Minibinder variants against Campylobacter cytolethal distending toxin C

The target is cytolethal distending toxin C from Campylobacter: MKALAIIFLFVSISFANENITDAFQIRNANTGIPINIKRFSGQFNYQNWFLNDLGVDPKIKKVDKFSNSFPFGYVQFQVAADVKMCLQIAPSGFLALKNCKQDYDSGEFETIFQIIPTSSGAMQLRSLVLKTNECLGTFENPNVPIEDRVGLVRCVLEFFVDIEPKQLFVFSPPLSEAKVIR

The starting design is a 67-residue minibinder: MTELTKKEFELQFLLFDVPGNKIVKYFRGRFFLFDIDDFDYEGEILTEKEVKEKYPEFYKEYKKLKK

The predicted pose of the binder on its target:
Amino acid sequence: MKALAIIFLFVSISFANENITDAFQIRNANTGIPINIKRFSGQFNYQNWFLNDLGVDPKIKKVDKFSNSFPFGYVQFQVAADVKMCLQIAPSGFLALKNCKQDYDSGEFETIFQIIPTSSGAMQLRSLVLKTNECLGTFENPNVPIEDRVGLVRCVLEFFVDIEPKQLFVFSPPLSEAKVIR
Amino acid sequence: MTELTKKEFELQFLLFDVPGNKIVKYFRGRFFLFDIDDFDYEGEILTEKEVKEKYPEFYKEYKKLKK
């Protein structure tokens, strides 16, 4: 009796304590640079993300002017350093962090994205910040730090068209603590 | 509903380099000033009057795109 109860509790604890290894970096296909929120450039945990799957959320869908063109679920990217904070298109238009729940509750949707698969296996990352047809992409300006050169571009609607790597992203394994440089 | 027009889209990403190693940017009805040497994603919010007075070339392009 007692041994079976202990085994059951250990199994439950083991599943609850298992590290979910679904963290990832979001890398631009053109530059190879991961999205890293630059309050402190070089911090490792601000470039690892978890996916928060919102599905076809009706509150978001209601204001999405392109929901019929992009029949995908909505997501947020939670930063691994603080899972309450999500990747944001800031009021300035640069990438930042915002509280995930506050953004959703307010309906500003600065943290809401869609993952749009392409034939290459890379993805477009559509932002809901303007509620229209805009995806993440890199831009060129030598005066902006290279890791901050991400903004919005028009999404490509056609599945089999070549899409410039500057607006394509891939998910890659997370940056681990095992990489220590002295 | 319709996608943004070309001018509406260009307006949302209007960005100029300006004297003093700075950037002036428009996004979603607001103007921002950034210091390139101490870059902070929040920037400094400018009023339209400040932009018109201090950054006339940027303001001219803003008015052109806003039409």

The site spans target strands bearing Gly93, Phe94 and Leu152 to Arg154, and loops bearing Arg39, Pro91, Ser92 and Asn141 to Pro145. The starting binder sets aromatic side chains around target Ser92 and Phe94, while its N-terminal loop and first helix meet target Leu152 to Arg154. All structures and binding outcomes here are computed, not measured. Each candidate is made from, and compared with, the best design so far, called the parent.

Changing Arg28 to Phe and Ile36 to Met, both in binder loops, is expected to weaken binding. Phe28 still touches target Leu130 but cannot replace arginine's salt bridge to target Glu110, and Met36 loses isoleucine's contact with target Asn143. Either loss could matter, and the parent stays.

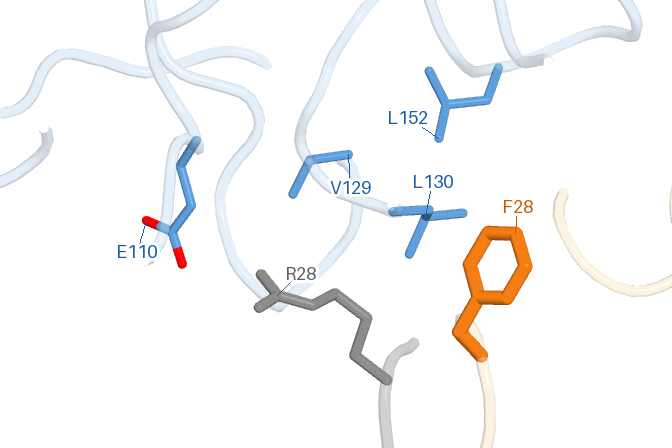
Arg28 to Phe, with the old side chain gray, the new one orange, and target Glu110, Val129, Leu130 and Leu152 blue. Only one of the repeated predictions is pictured each time, with dashes for its possible hydrogen bonds; the description keeps to bonds found in a majority of the models.

Once Asp17 to Ser and Phe34 to Ser are introduced, the design becomes a much weaker binder in the prediction. In the parent, Asp17 on strand 1 hydrogen bonds to target Asn141 and Asn143, and Phe34 on strand 3 lies against target Ser92 and Phe94. Serine may be too short for either role, but the candidate cannot be placed reliably and is dropped.

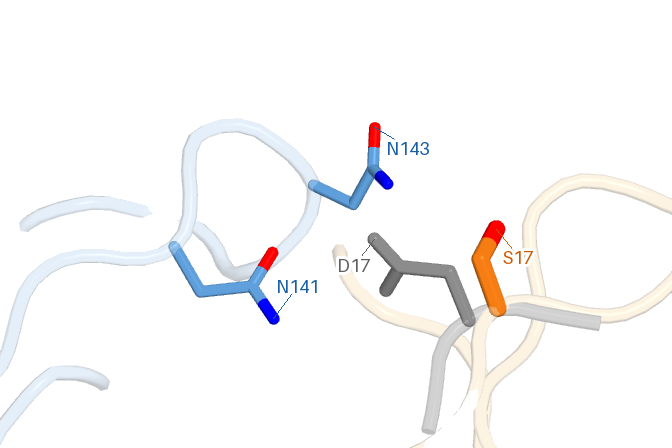
Asp17 to Ser near target Asn141 and Asn143, with the candidate laid onto the parent's pose.

With Phe32 to Tyr and Tyr41 to Pro, predicted binding improves. On strand 3, Tyr32 adds a hydrogen bond to the backbone of target Pro91. Loop residue Pro41 keeps the backbone hydrogen bond to target Ser92, but gives up tyrosine's bond to target Arg39 and its contact with target Ala96. Both substitutions pass into the new parent.

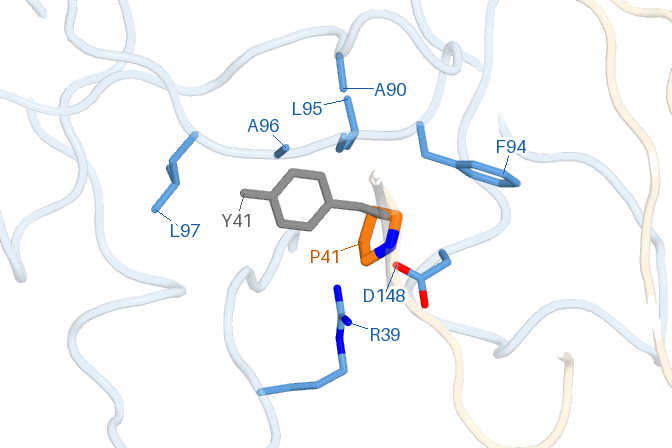
Tyr41 to Pro near target Arg39, Phe94 and Ala96.

Returning Tyr32 to Phe is expected to improve binding. The ring still rests on target Pro91 and Ser92, and the lost hydrogen bond may not have repaid the cost of taking the hydroxyl out of water. This candidate becomes the parent. It differs from the start only by Pro41, which therefore helps, perhaps by stiffening its loop.

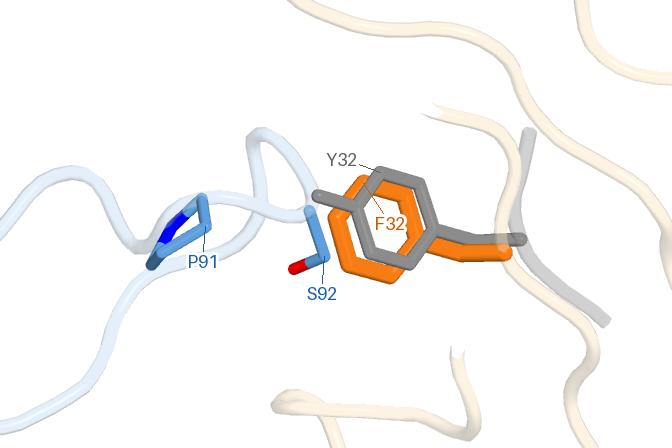
Tyr32 to Phe beside target Pro91 and Ser92.

Once Ile23 to Thr and Ile36 to Leu are made, the design is predicted to bind far more weakly. Both isoleucines touch target Asn143. Leu36 keeps that contact, while the smaller, polar Thr23 on strand 2 loses it. This suggests position 23 needs nonpolar bulk, though the effects are not separated. Neither substitution is kept.

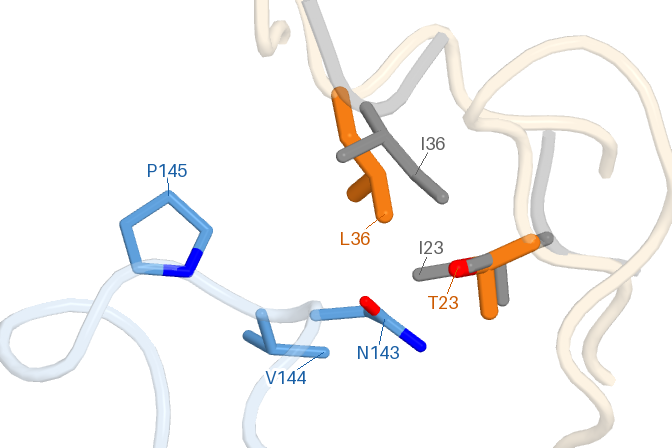
Ile23 to Thr and Ile36 to Leu near target Asn143, Val144 and Pro145.

With Glu42 to Tyr, modelled binding weakens. This loop position trades a salt bridge to target Arg39 for hydrogen bonds to target Gln88 and the Leu97 backbone, plus packing against target Ala90, Pro91 and Ala96. The charge pair seems worth more than the broader contact, so Glu42 stays.

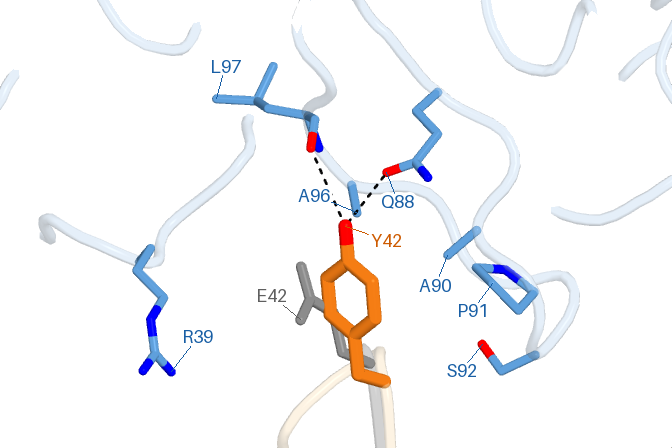
Glu42 to Tyr among target Arg39, Gln88, Pro91, Ala96 and Leu97.

Changing Phe9 to Tyr and Asp17 to Asn is expected to weaken binding. On helix 1, Tyr9 meets target Glu134, Val153 and Arg154 as phenylalanine does. Neutral Asn17 loses the hydrogen bond to target Asn143 and only grazes it, a plausible cause that the pair does not isolate. The parent is retained.

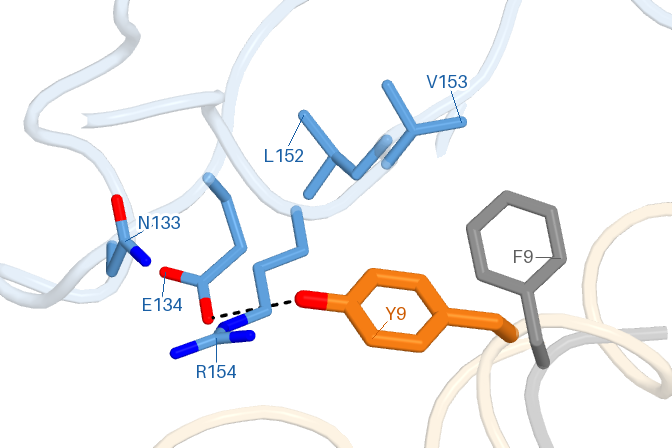
Phe9 to Tyr near target Glu134, Val153 and Arg154, with the parent laid onto the new pose.

Once Phe9 to Glu is introduced, the design becomes a weaker binder in the model. The ring's packing against target Glu134, Val153 and Arg154 dwindles to a glancing contact with target Val153. Lost nonpolar coverage probably accounts for this, and the candidate is set aside.

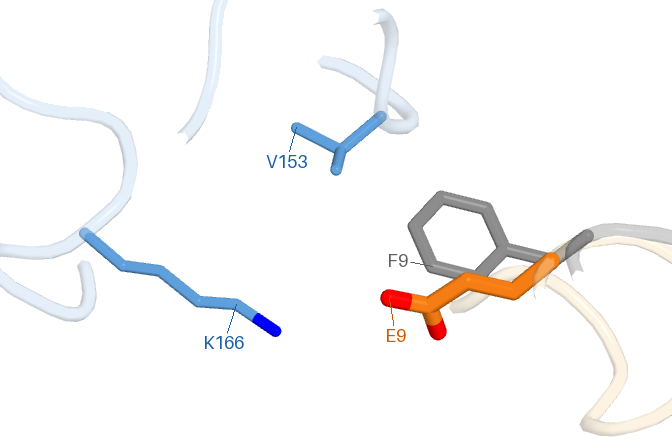
Phe9 to Glu near target Val153 and Lys166, with the parent laid onto the new pose.

With Ile23 to Phe and Phe32 to Tyr, predicted binding weakens sharply. Position 23 shifts from target Asn143 to target Phe94 and Val144, and Tyr32 again bonds to the backbone of target Pro91. Tyr32 has already compared poorly with phenylalanine, but the contacts do not explain so large a drop. The parent stays.

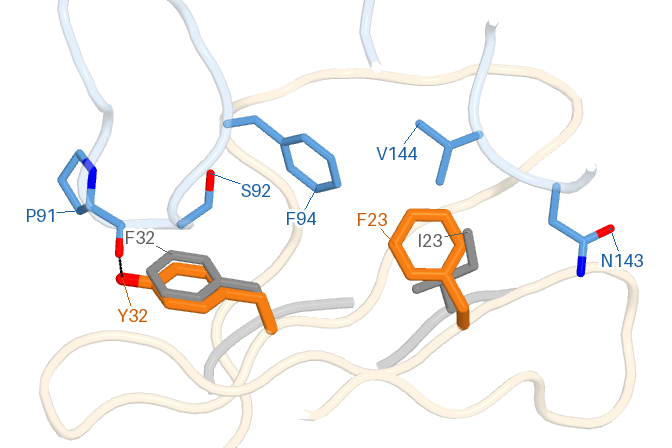
Ile23 to Phe and Phe32 to Tyr with target Pro91, Ser92, Phe94 and Val144.

Changing Lys25 to Tyr and Glu42 to Asp is expected to weaken binding greatly. Lys25 on strand 2 lies along target Phe94 and hydrogen bonds to the backbone of target Ser92, while Glu42 pairs with target Arg39. A rigid ring and a shorter acid may spoil these fits, but the candidate has no dependable pose to confirm it. Neither is carried forward.

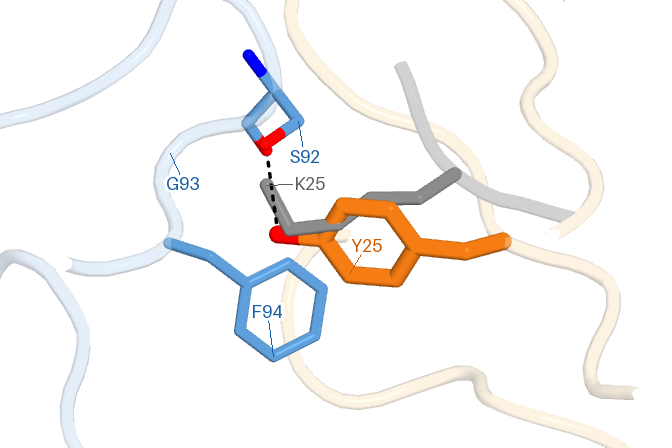
Lys25 to Tyr beside target Ser92, Gly93 and Phe94.

Once Phe27 to Tyr is introduced, the design is predicted to be a far weaker binder. From strand 2, Phe27 reaches target Ile89, Leu130 and Leu152. Tyr27 loses these contacts and sits against target Pro91, Ser92 and Gly93, suggesting that the hydrophobic patch disfavors a hydroxyl. Binder Asp17 and Arg28 also lose their bonds to target Asn143 and Glu110. Phe27 is kept.

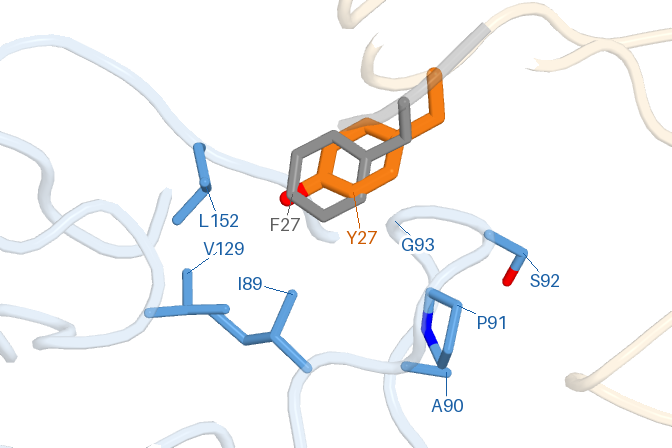
Phe27 to Tyr among target Ile89, Pro91, Ser92, Gly93 and Leu152.

With Phe9 to Asp and Phe27 to Arg, computed binding weakens greatly. Asp9 makes no lasting contact. Arg27 hydrogen bonds to the backbone of target Ala90 and Pro91 but leaves the hydrophobic patch. These bonds, and a new salt bridge from binder Asp40 to target Arg39, apparently cannot make up for the lost rings. The parent stands.

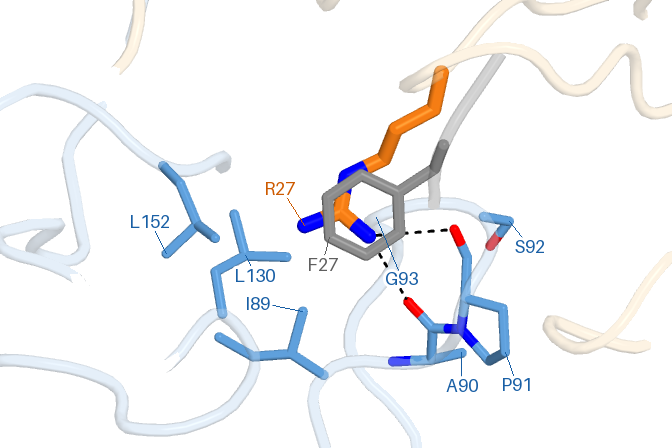
Phe27 to Arg among target Ile89, Ala90, Pro91, Leu130 and Leu152.

Changing Phe9 to Glu and Ile23 to Trp is expected to improve binding. Where isoleucine touches target Asn143, the broad indole covers target Lys38, Phe94, Val144 and Pro145. Glu9 touches target Val153 and bonds to the backbone of target Arg154, while binder Asp17 loses its bond to target Asn143. Because Glu9 alone is unfavorable in the same parent, Trp23 is the likely source of the gain. Both enter the new parent.

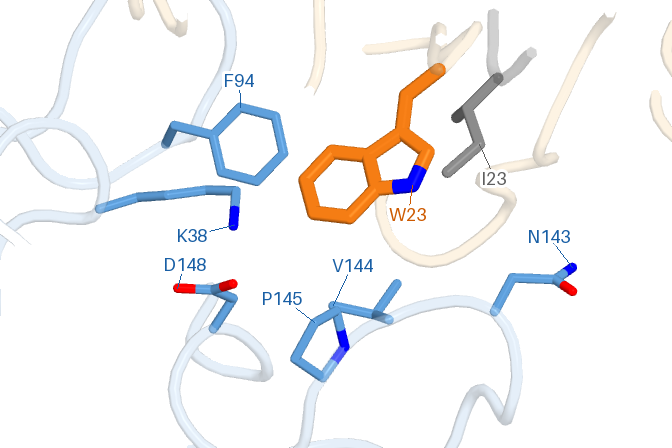
Ile23 to Trp with target Lys38, Phe94, Asn143, Val144 and Pro145.

Once Trp23 to Ile and Phe34 to Ile are made, the design becomes a much weaker binder in the model. Both isoleucines reach only target Phe94. Position 23 loses target Lys38, Val144 and Pro145, and position 34 loses target Ser92. The reduced coverage probably explains the result, and both rings are retained.

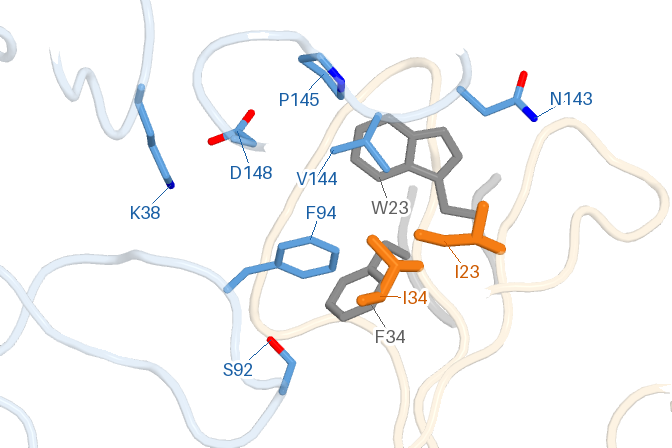
Trp23 to Ile and Phe34 to Ile with target Lys38, Ser92, Phe94, Val144 and Pro145.

With Asp17 to His, predicted binding holds about steady. In this parent Asp17 only brushes target Asn143, and histidine does the same, so there seems to be little to lose. The parent is unchanged.

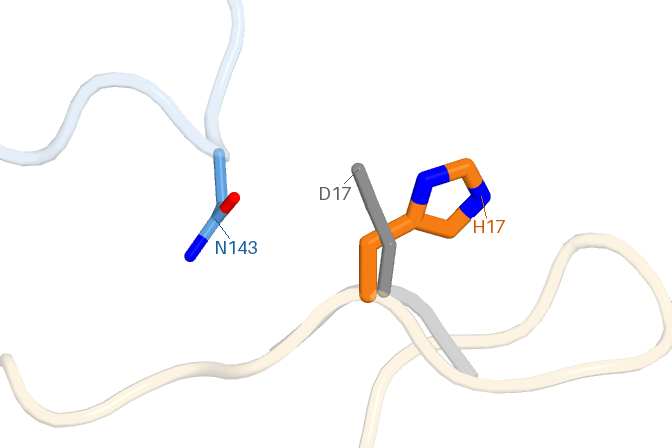
Asp17 to His beside target Asn143.

Changing Glu3 to Tyr and Phe13 to Gln is expected to weaken binding. In the N-terminal loop, Tyr3 rests against target Asn133 and Arg154 but forfeits the salt bridge to the latter. On helix 1, Gln13 keeps target Phe139 and bonds to the backbone of target Leu152, losing contacts with target Gly151 and Asn141. Binder Leu4 also loses contacts. Either substitution could be responsible, and neither is kept.

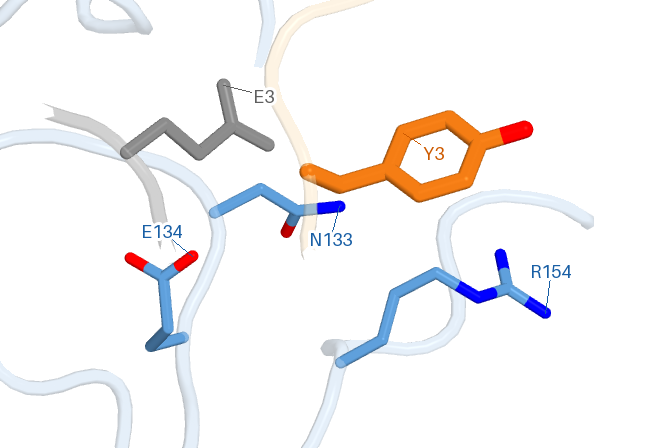
Glu3 to Tyr near target Asn133, Glu134 and Arg154, with the parent laid onto the new pose.

Once Leu4 to Lys and Thr5 to Trp are introduced, the design is predicted to bind more weakly. Leu4 nestles against target Leu130, Glu134 and Leu152, whereas charged Lys4 finds no stable partner. Trp5 leans on target Arg154, which threonine hardly reaches, but binder Glu3 loses its salt bridge there. The loop appears to lose its anchoring, and the parent stays.

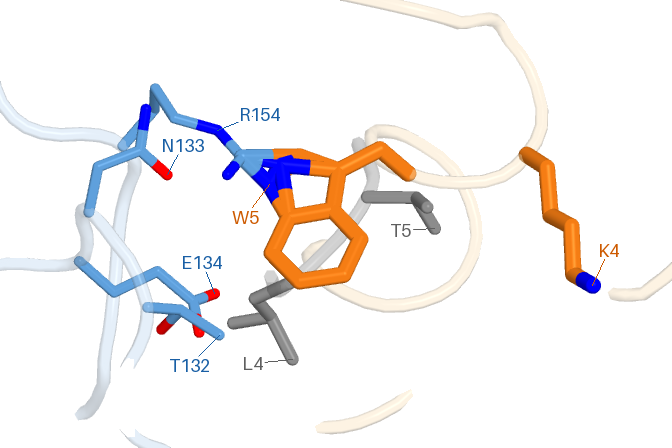
Leu4 to Lys and Thr5 to Trp near target Thr132, Glu134 and Arg154, with the parent laid onto the new pose.

The best design carries Phe9 to Glu, Ile23 to Trp and Tyr41 to Pro, and is predicted to bind far better than the start: MTELTKKEEELQFLLFDVPGNKWVKYFRGRFFLFDIDDFDPEGEILTEKEVKEKYPEFYKEYKKLKK

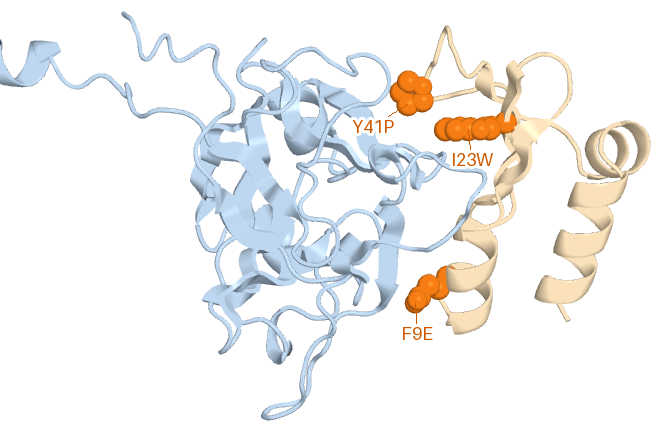
The final complex, with the target pale blue, the binder pale orange and side chains that differ from the start as orange spheres.

The predictions favor a binder with an aromatic face over target Pro91 to Phe94: Trp23 reaching toward target Val144 and Pro145, and phenylalanine at binder positions 27, 32 and 34. Around that face they favor proline at 41 and glutamate at 42. Paired substitutions suggest, less firmly, keeping Lys25 for the target Ser92 backbone, Glu3 for target Arg154, nonpolar Leu4 and Phe13, and Arg28. The support for Phe34 also comes only from pairs. Glu9 is not shown to help by itself, and position 17 accepts histidine once Trp23 is present.

The predictions disfavor a hydroxyl on binder rings 27 and 32, charges in place of nonpolar packing, and smaller side chains at 23 and 34. An added hydrogen bond or a wider contact is not enough reason to give up hydrophobic packing or a salt bridge.